# Designing a minibinder against TonB

TonB is a bacterial energy transducer that powers nutrient uptake across the outer membrane.

The target segment has this sequence: MPPRSDASHLNNPAPAYPALSRRLSEQGQVLLNVYILANGAVGEINLRRSSGYPRLDEAAMAAVQRWRYLPARRGGEPIPFWYVQPIIFALNR

The site centres on the target strand running from Tyr83 to Leu91, with aromatic side chains and several arginines around it. The binder, an 87-residue miniprotein, meets it mainly through its third strand and its helix.

The starting binder has this sequence: GKKLEILSMSIKKEKNEDGTIKKLTLEIEVKDKDGNEITMPFPSIFVNGSKPKEILKEAVKEVFEEVYKEDFEEYEEAFDEAYDEAQ

Every structure here is predicted, and every binding outcome is computed from those structures rather than measured. Each variant edits the working design, meaning the best binder so far, and is compared with it.

## The helix face and the third strand

The first variant carries Ala59→Arg, at a helix position that rests against target Ile88. With arginine in place, the binder is predicted to underperform the working design, so alanine stays. The variant has no reliable modelled pose, but a long, charged side chain plausibly fits poorly against this nonpolar spot.

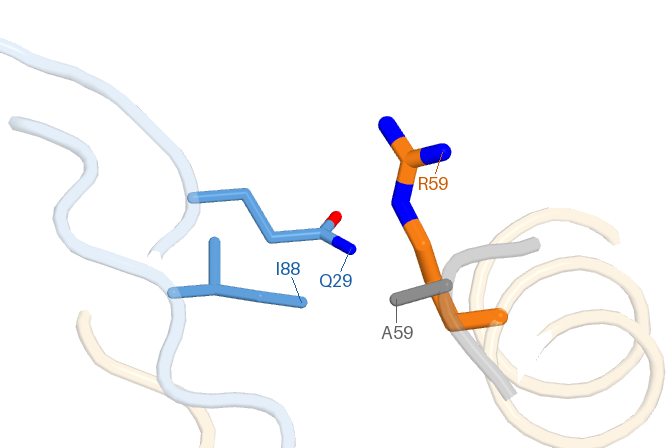
Ala59→Arg near target Gln29 and Ile88, with the old side chain gray, the new one orange and target residues blue. Throughout, dashed lines are the polar contacts of just the one model drawn; the discussion ignores those that don't recur across predictions.

Asn36→Leu replaces a third-strand residue that lies against target Arg74 and hydrogen-bonds to it. Here predicted binding gets better, and Leu36 is carried forward. Leucine gives up the hydrogen bond but still touches Arg74 and also reaches target Phe81. Covering that ring and the arginine's hydrocarbon stem is probably worth more than the polar contact.

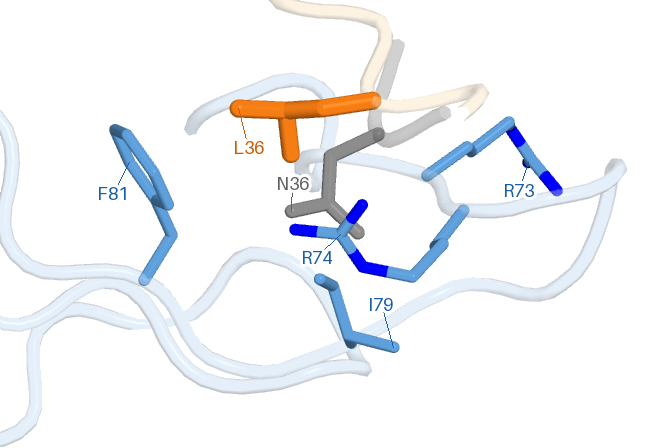
Asn36→Leu among target Arg73, Arg74, Ile79 and Phe81.

Further along the strand, Pro43→Val changes a residue that sits on target Trp67. This variant is predicted to be a far stronger binder and becomes the working design. Valine keeps the Trp67 contact, adds target Ile87 and forms a backbone hydrogen bond with target Ile88. Proline has no amide hydrogen and suits strands poorly, so valine likely lets the two backbones pair more fully.

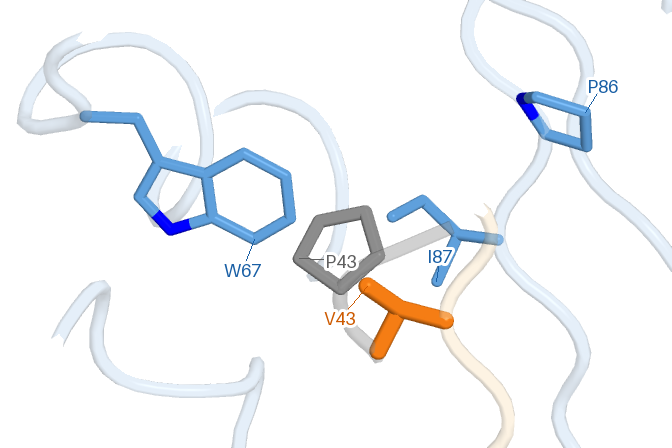
Pro43→Val beside target Trp67, Pro86 and Ile87, with the old binder laid onto the new pose.

## Around the target's central strand

The next variant combines Lys12→Leu and Val43→Tyr. Binder Lys12, in the first strand, touches target Leu10, while Val43 meets target Trp67 and Ile87. Following these edits, the modelled complex shows impaired binding, and neither is kept. Leu12 only grazes target Ser8, whereas Tyr43 retains valine's contacts and backbone bond. Either the lost Leu10 contact or tyrosine's bulk could be responsible.

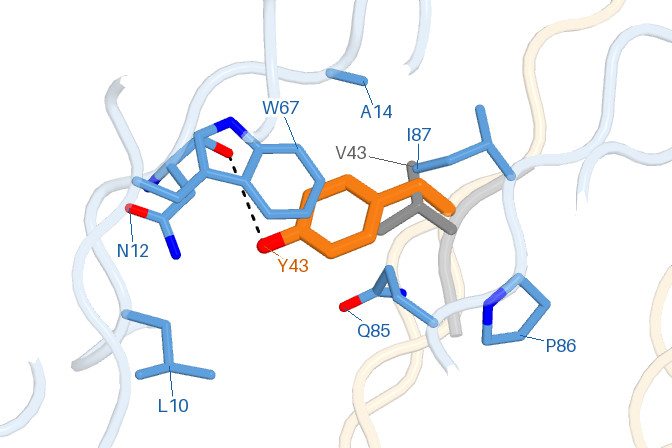
Val43→Tyr with nearby target residues, including Leu10, Trp67, Pro86 and Ile87.

Phe42→Tyr adds a hydroxyl to a third-strand ring that leans on target Pro86. Predicted affinity is severely compromised, and phenylalanine stays. The tyrosine lies against target Leu10 instead, and binder Ile45 loses contact with target Phe89. The hydroxyl may be hard to accommodate where the original ring sits.

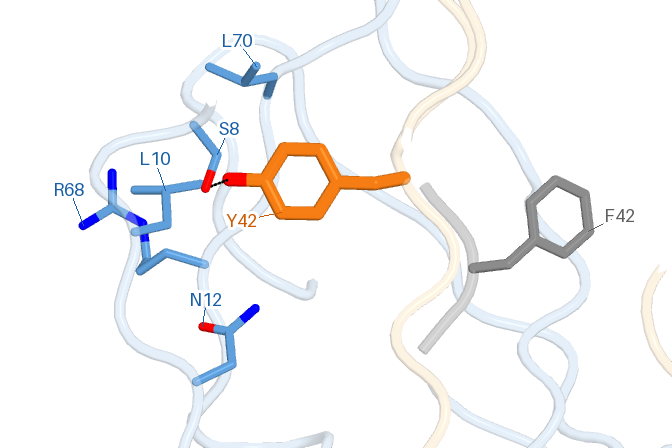
Phe42→Tyr near target Ser8, Leu10, Asn12, Arg68 and Leu70, with the old binder superimposed on the new pose.

In the helix, Ile55→Lys puts a charge on a residue that touches target Ala90. The edit is expected to weaken the complex and is dropped. Lysine still reaches Ala90, but the contact between binder Ile45 and target Phe89 disappears. Despite gains elsewhere, a flexible, charged chain seems a poor substitute for a branched hydrophobic one.

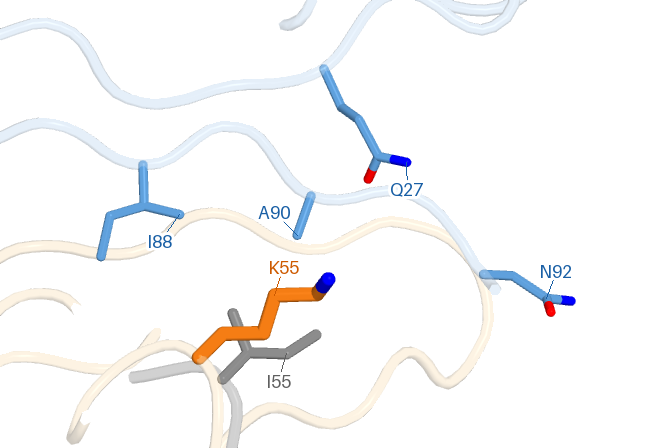
Ile55→Lys near target Gln27, Ile88, Ala90 and Asn92.

Phe42→His offers target Pro86 a smaller, more polar ring than the one it now touches. With histidine in place, the binder is predicted to fall far short of the working design. His42 keeps the Pro86 contact and hydrogen-bonds to target Tyr83, yet binder Pro41 and Val43 lose their backbone bonds to target Tyr83 and Ile88, respectively. Together with the tyrosine result, this suggests that a wholly nonpolar ring seats the strand best. Phe42 remains.

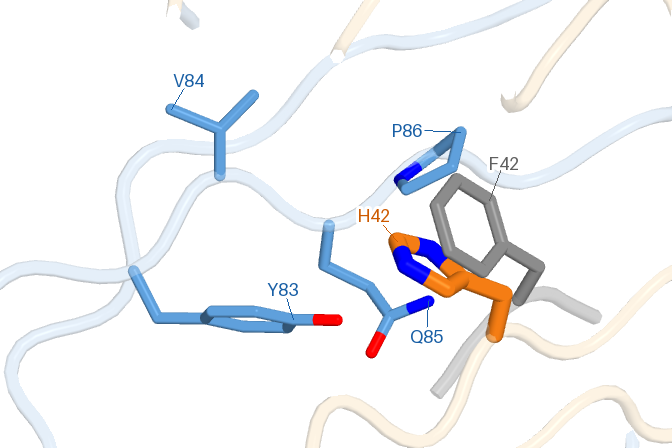
Phe42→His beside target Tyr83, Val84, Gln85 and Pro86.

## The aromatic patch and the surface near target Ile88

Glu29→Arg and Tyr68→Trp come together. Binder Glu29, in the second strand, has no steady partner on the target, and Tyr68, in the helix, only brushes target Tyr83 and Val84. For this pair, computed binding gets better, and both edits are carried forward. Trp68 settles against target Phe81 and Tyr83, while Arg29 makes no lasting contact. Elsewhere, binder Thr25 meets target Leu10 and binder Glu62 forms a salt bridge with target Arg49. The larger ring is a plausible cause, but no variant separates the two edits.

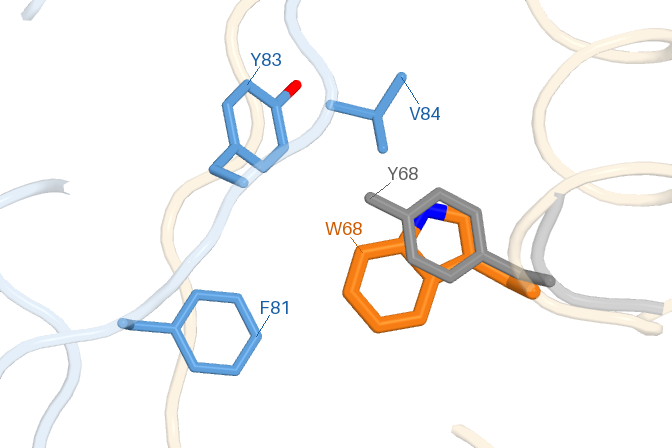
Tyr68→Trp beside target Phe81, Tyr83 and Val84.

Another pair, Ser44→Asp and Ile55→Val, alters a strand residue touching target Ile88 and the helix residue touching target Ala90. This variant is predicted to be a far weaker binder and is set aside. Asp44 has no stable contact, Val55 just skims Ile88, and binder Val47 loses its backbone bond to Ala90. Strand pairing appears to loosen, though this variant alone cannot show which edit is responsible.

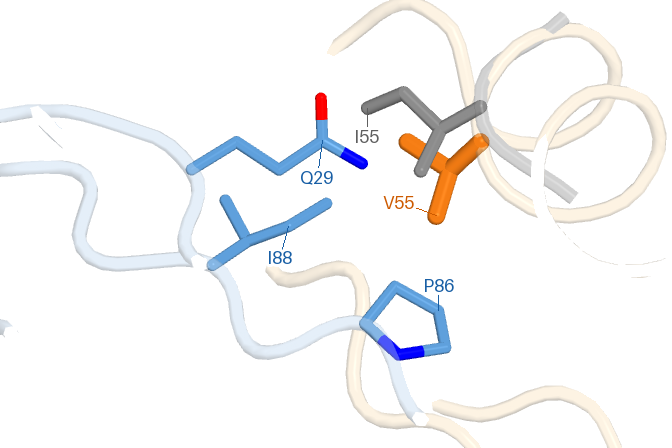
Ile55→Val near target Gln29, Pro86 and Ile88, with the old binder laid onto the new pose.

Ser44→Asp is next made alone, at the same contact with target Ile88. Following this edit, the modelled complex shows greatly impaired binding, so serine stays. Aspartate still touches Ile88, while binder Lys12 and Thr25 both leave target Leu10. This edit is enough for a large loss, perhaps because a carboxylate is costly to place against a hydrophobic side chain.

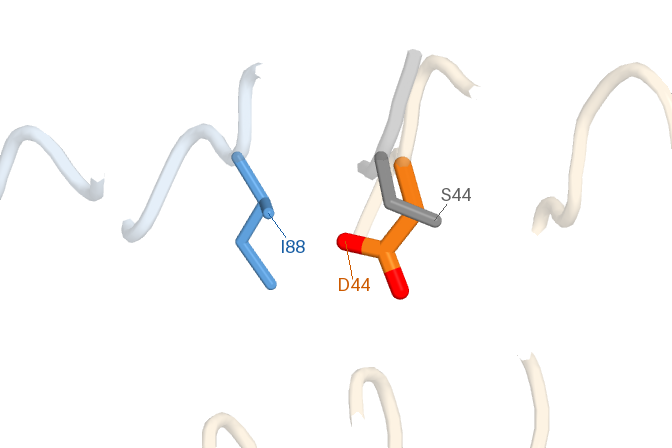
Ser44→Asp beside target Ile88.

Ser44→Asn replaces the serine on target Ile88 with a neutral residue shaped like aspartate. Predicted affinity is again severely compromised, and the edit is discarded. The Ile88 contact persists, but binder Lys12 leaves target Leu10 and binder Glu66 loses its salt bridge to target Arg49. Charge alone therefore cannot explain position 44. Both replacements are larger polar residues with little preference for strands, which may be their shared drawback.

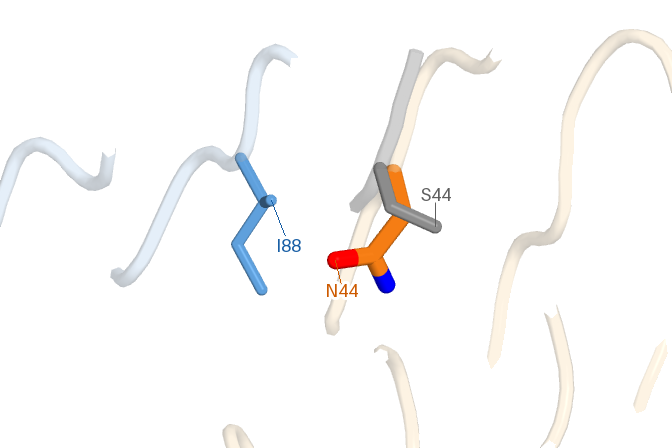
Ser44→Asn beside target Ile88.

## The edges of the site

Val67→Glu changes a helix residue that rests on target Val84. The edit is expected to leave the complex about as strong as before, and valine is retained. Glutamate touches target Leu31 and forms salt bridges with target Arg48 and Arg49, while binder Glu62 loses its own bridge to Arg49. The new interactions probably just compensate for those given up.

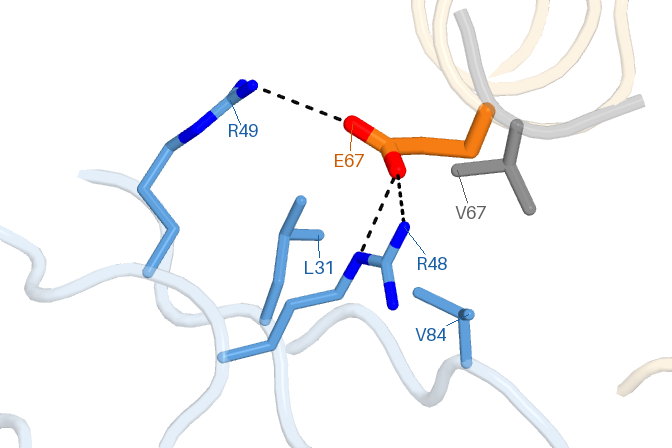
Val67→Glu among target Leu31, Arg48, Arg49 and Val84.

Glu37→Lys is paired with Ser44→Asp. Binder Glu37 bonds backbone to backbone with target Arg73, and Ser44 touches target Ile88. With both edits in place, the binder is predicted to underperform the working design, and neither is kept. Both contacts survive, and binder Leu36 and Ile55 gain partners, so the contacts do not explain the decline. It is milder than with Asp44 alone, suggesting that Lys37 offsets some of the cost.

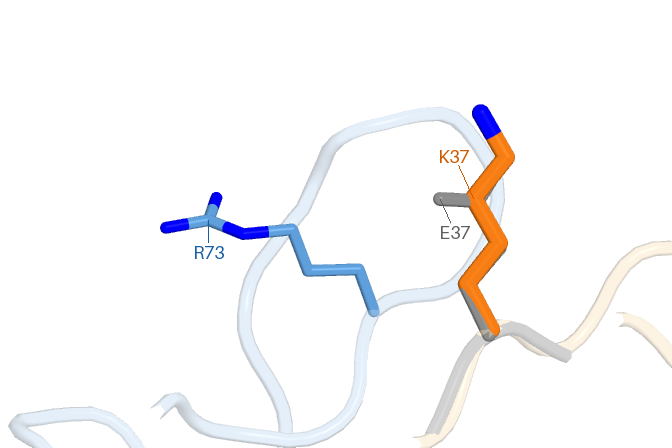
Glu37→Lys beside target Arg73.

Ile55→Ser makes the helix residue on target Ala90 small and polar. Here predicted binding gets much worse, and isoleucine stays. Serine makes no steady contact and the binder shifts, so that its Trp68 leaves target Phe81 and its Lys12 and Thr25 leave target Leu10. Taken with the lysine variant, this suggests that hydrophobic bulk here helps position the whole binder.

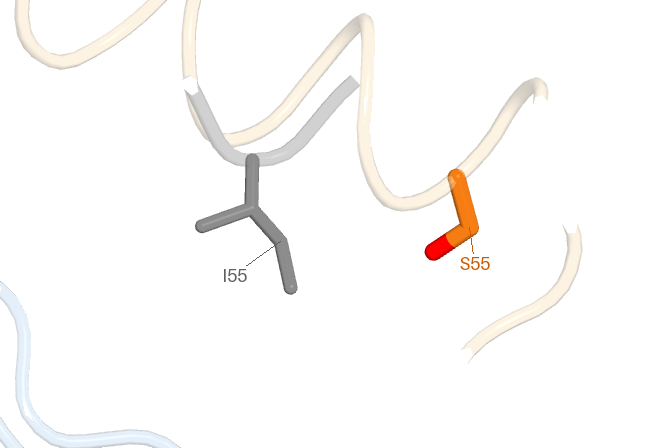
Ile55→Ser, with the old binder laid onto the new pose and no target residue close enough to draw.

Glu37→Leu removes the charge from the strand residue whose backbone pairs with target Arg73. This variant is predicted to be an about equally effective binder, so the working design stands. The backbone bond persists, and binder Leu36 gains a contact with target Ile79. The swap is probably tolerated because position 37 interacts through its main chain.

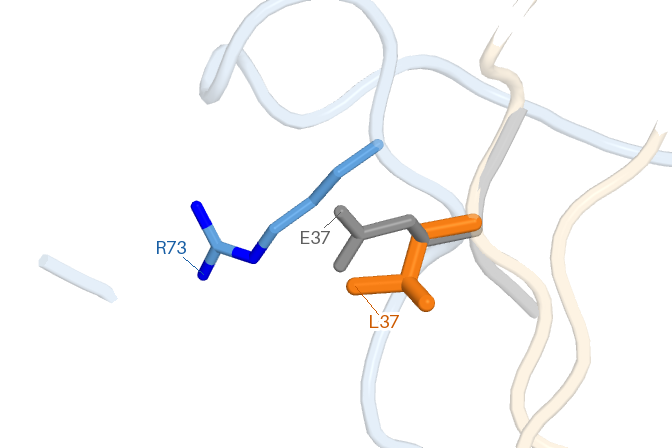
Glu37→Leu beside target Arg73.

Glu37→Asp and Asn48→Ser shorten two binder side chains. Glu37 pairs with target Arg73, while Asn48, in the loop after the third strand, touches target Asn92 and makes a backbone hydrogen bond to it. Following these edits, the modelled complex shows impaired binding, and both are dropped. Asp37 keeps its backbone bond, but Ser48 scarcely reaches Asn92. The weakened loop contact may matter, as may aspartate's poor fit to strands; the effects are not separated.

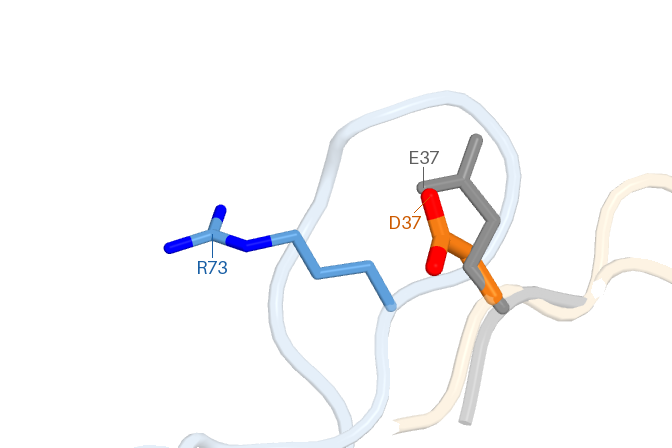
Glu37→Asp beside target Arg73.

## The whole interface

The best design overall carries Glu29→Arg, Asn36→Leu, Pro43→Val and Tyr68→Trp. It is predicted to bind far better than the starting binder, and its interface is modelled with confidence.

Its sequence is: GKKLEILSMSIKKEKNEDGTIKKLTLEIRVKDKDGLEITMPFVSIFVNGSKPKEILKEAVKEVFEEVWKEDFEEYEEAFDEAYDEAQ

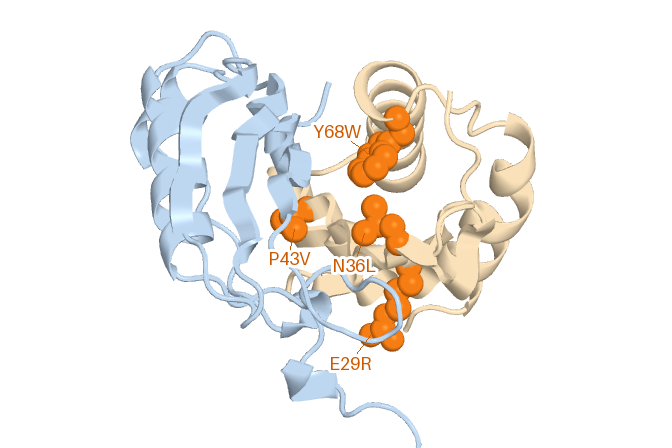
The whole final complex, with the target pale blue, the binder pale orange and side chains that differ from the start as orange spheres.

The predictions favor a binder whose third strand pairs with the target, with binder Val43, Ile45 and Val47 bonding to the backbone of target Ile88, Ala90 and Asn92. Along that binder strand, they prefer valine to proline at 43, phenylalanine at 42 against target Pro86, a small serine at 44 beside target Ile88, and leucine at 36 against target Arg74 and Phe81. Position 37 accepts either glutamate or leucine.

On the binder's helix, they favor hydrophobic Ile55 against target Ala90 and small Ala59 against target Ile88. Binder Trp68, favored together with Arg29, covers target Phe81 and Tyr83, while binder Glu62 and Glu66 pair with target Arg49. Further salt bridges from position 67 bring no clear predicted gain.

The binder changes that the predictions disfavor are tyrosine or histidine at 42, aspartate or asparagine at 44, lysine or serine at 55, and arginine at 59. Each brings a new or larger polar group to the largely nonpolar stretch of target Pro86, Ile88 and Ala90.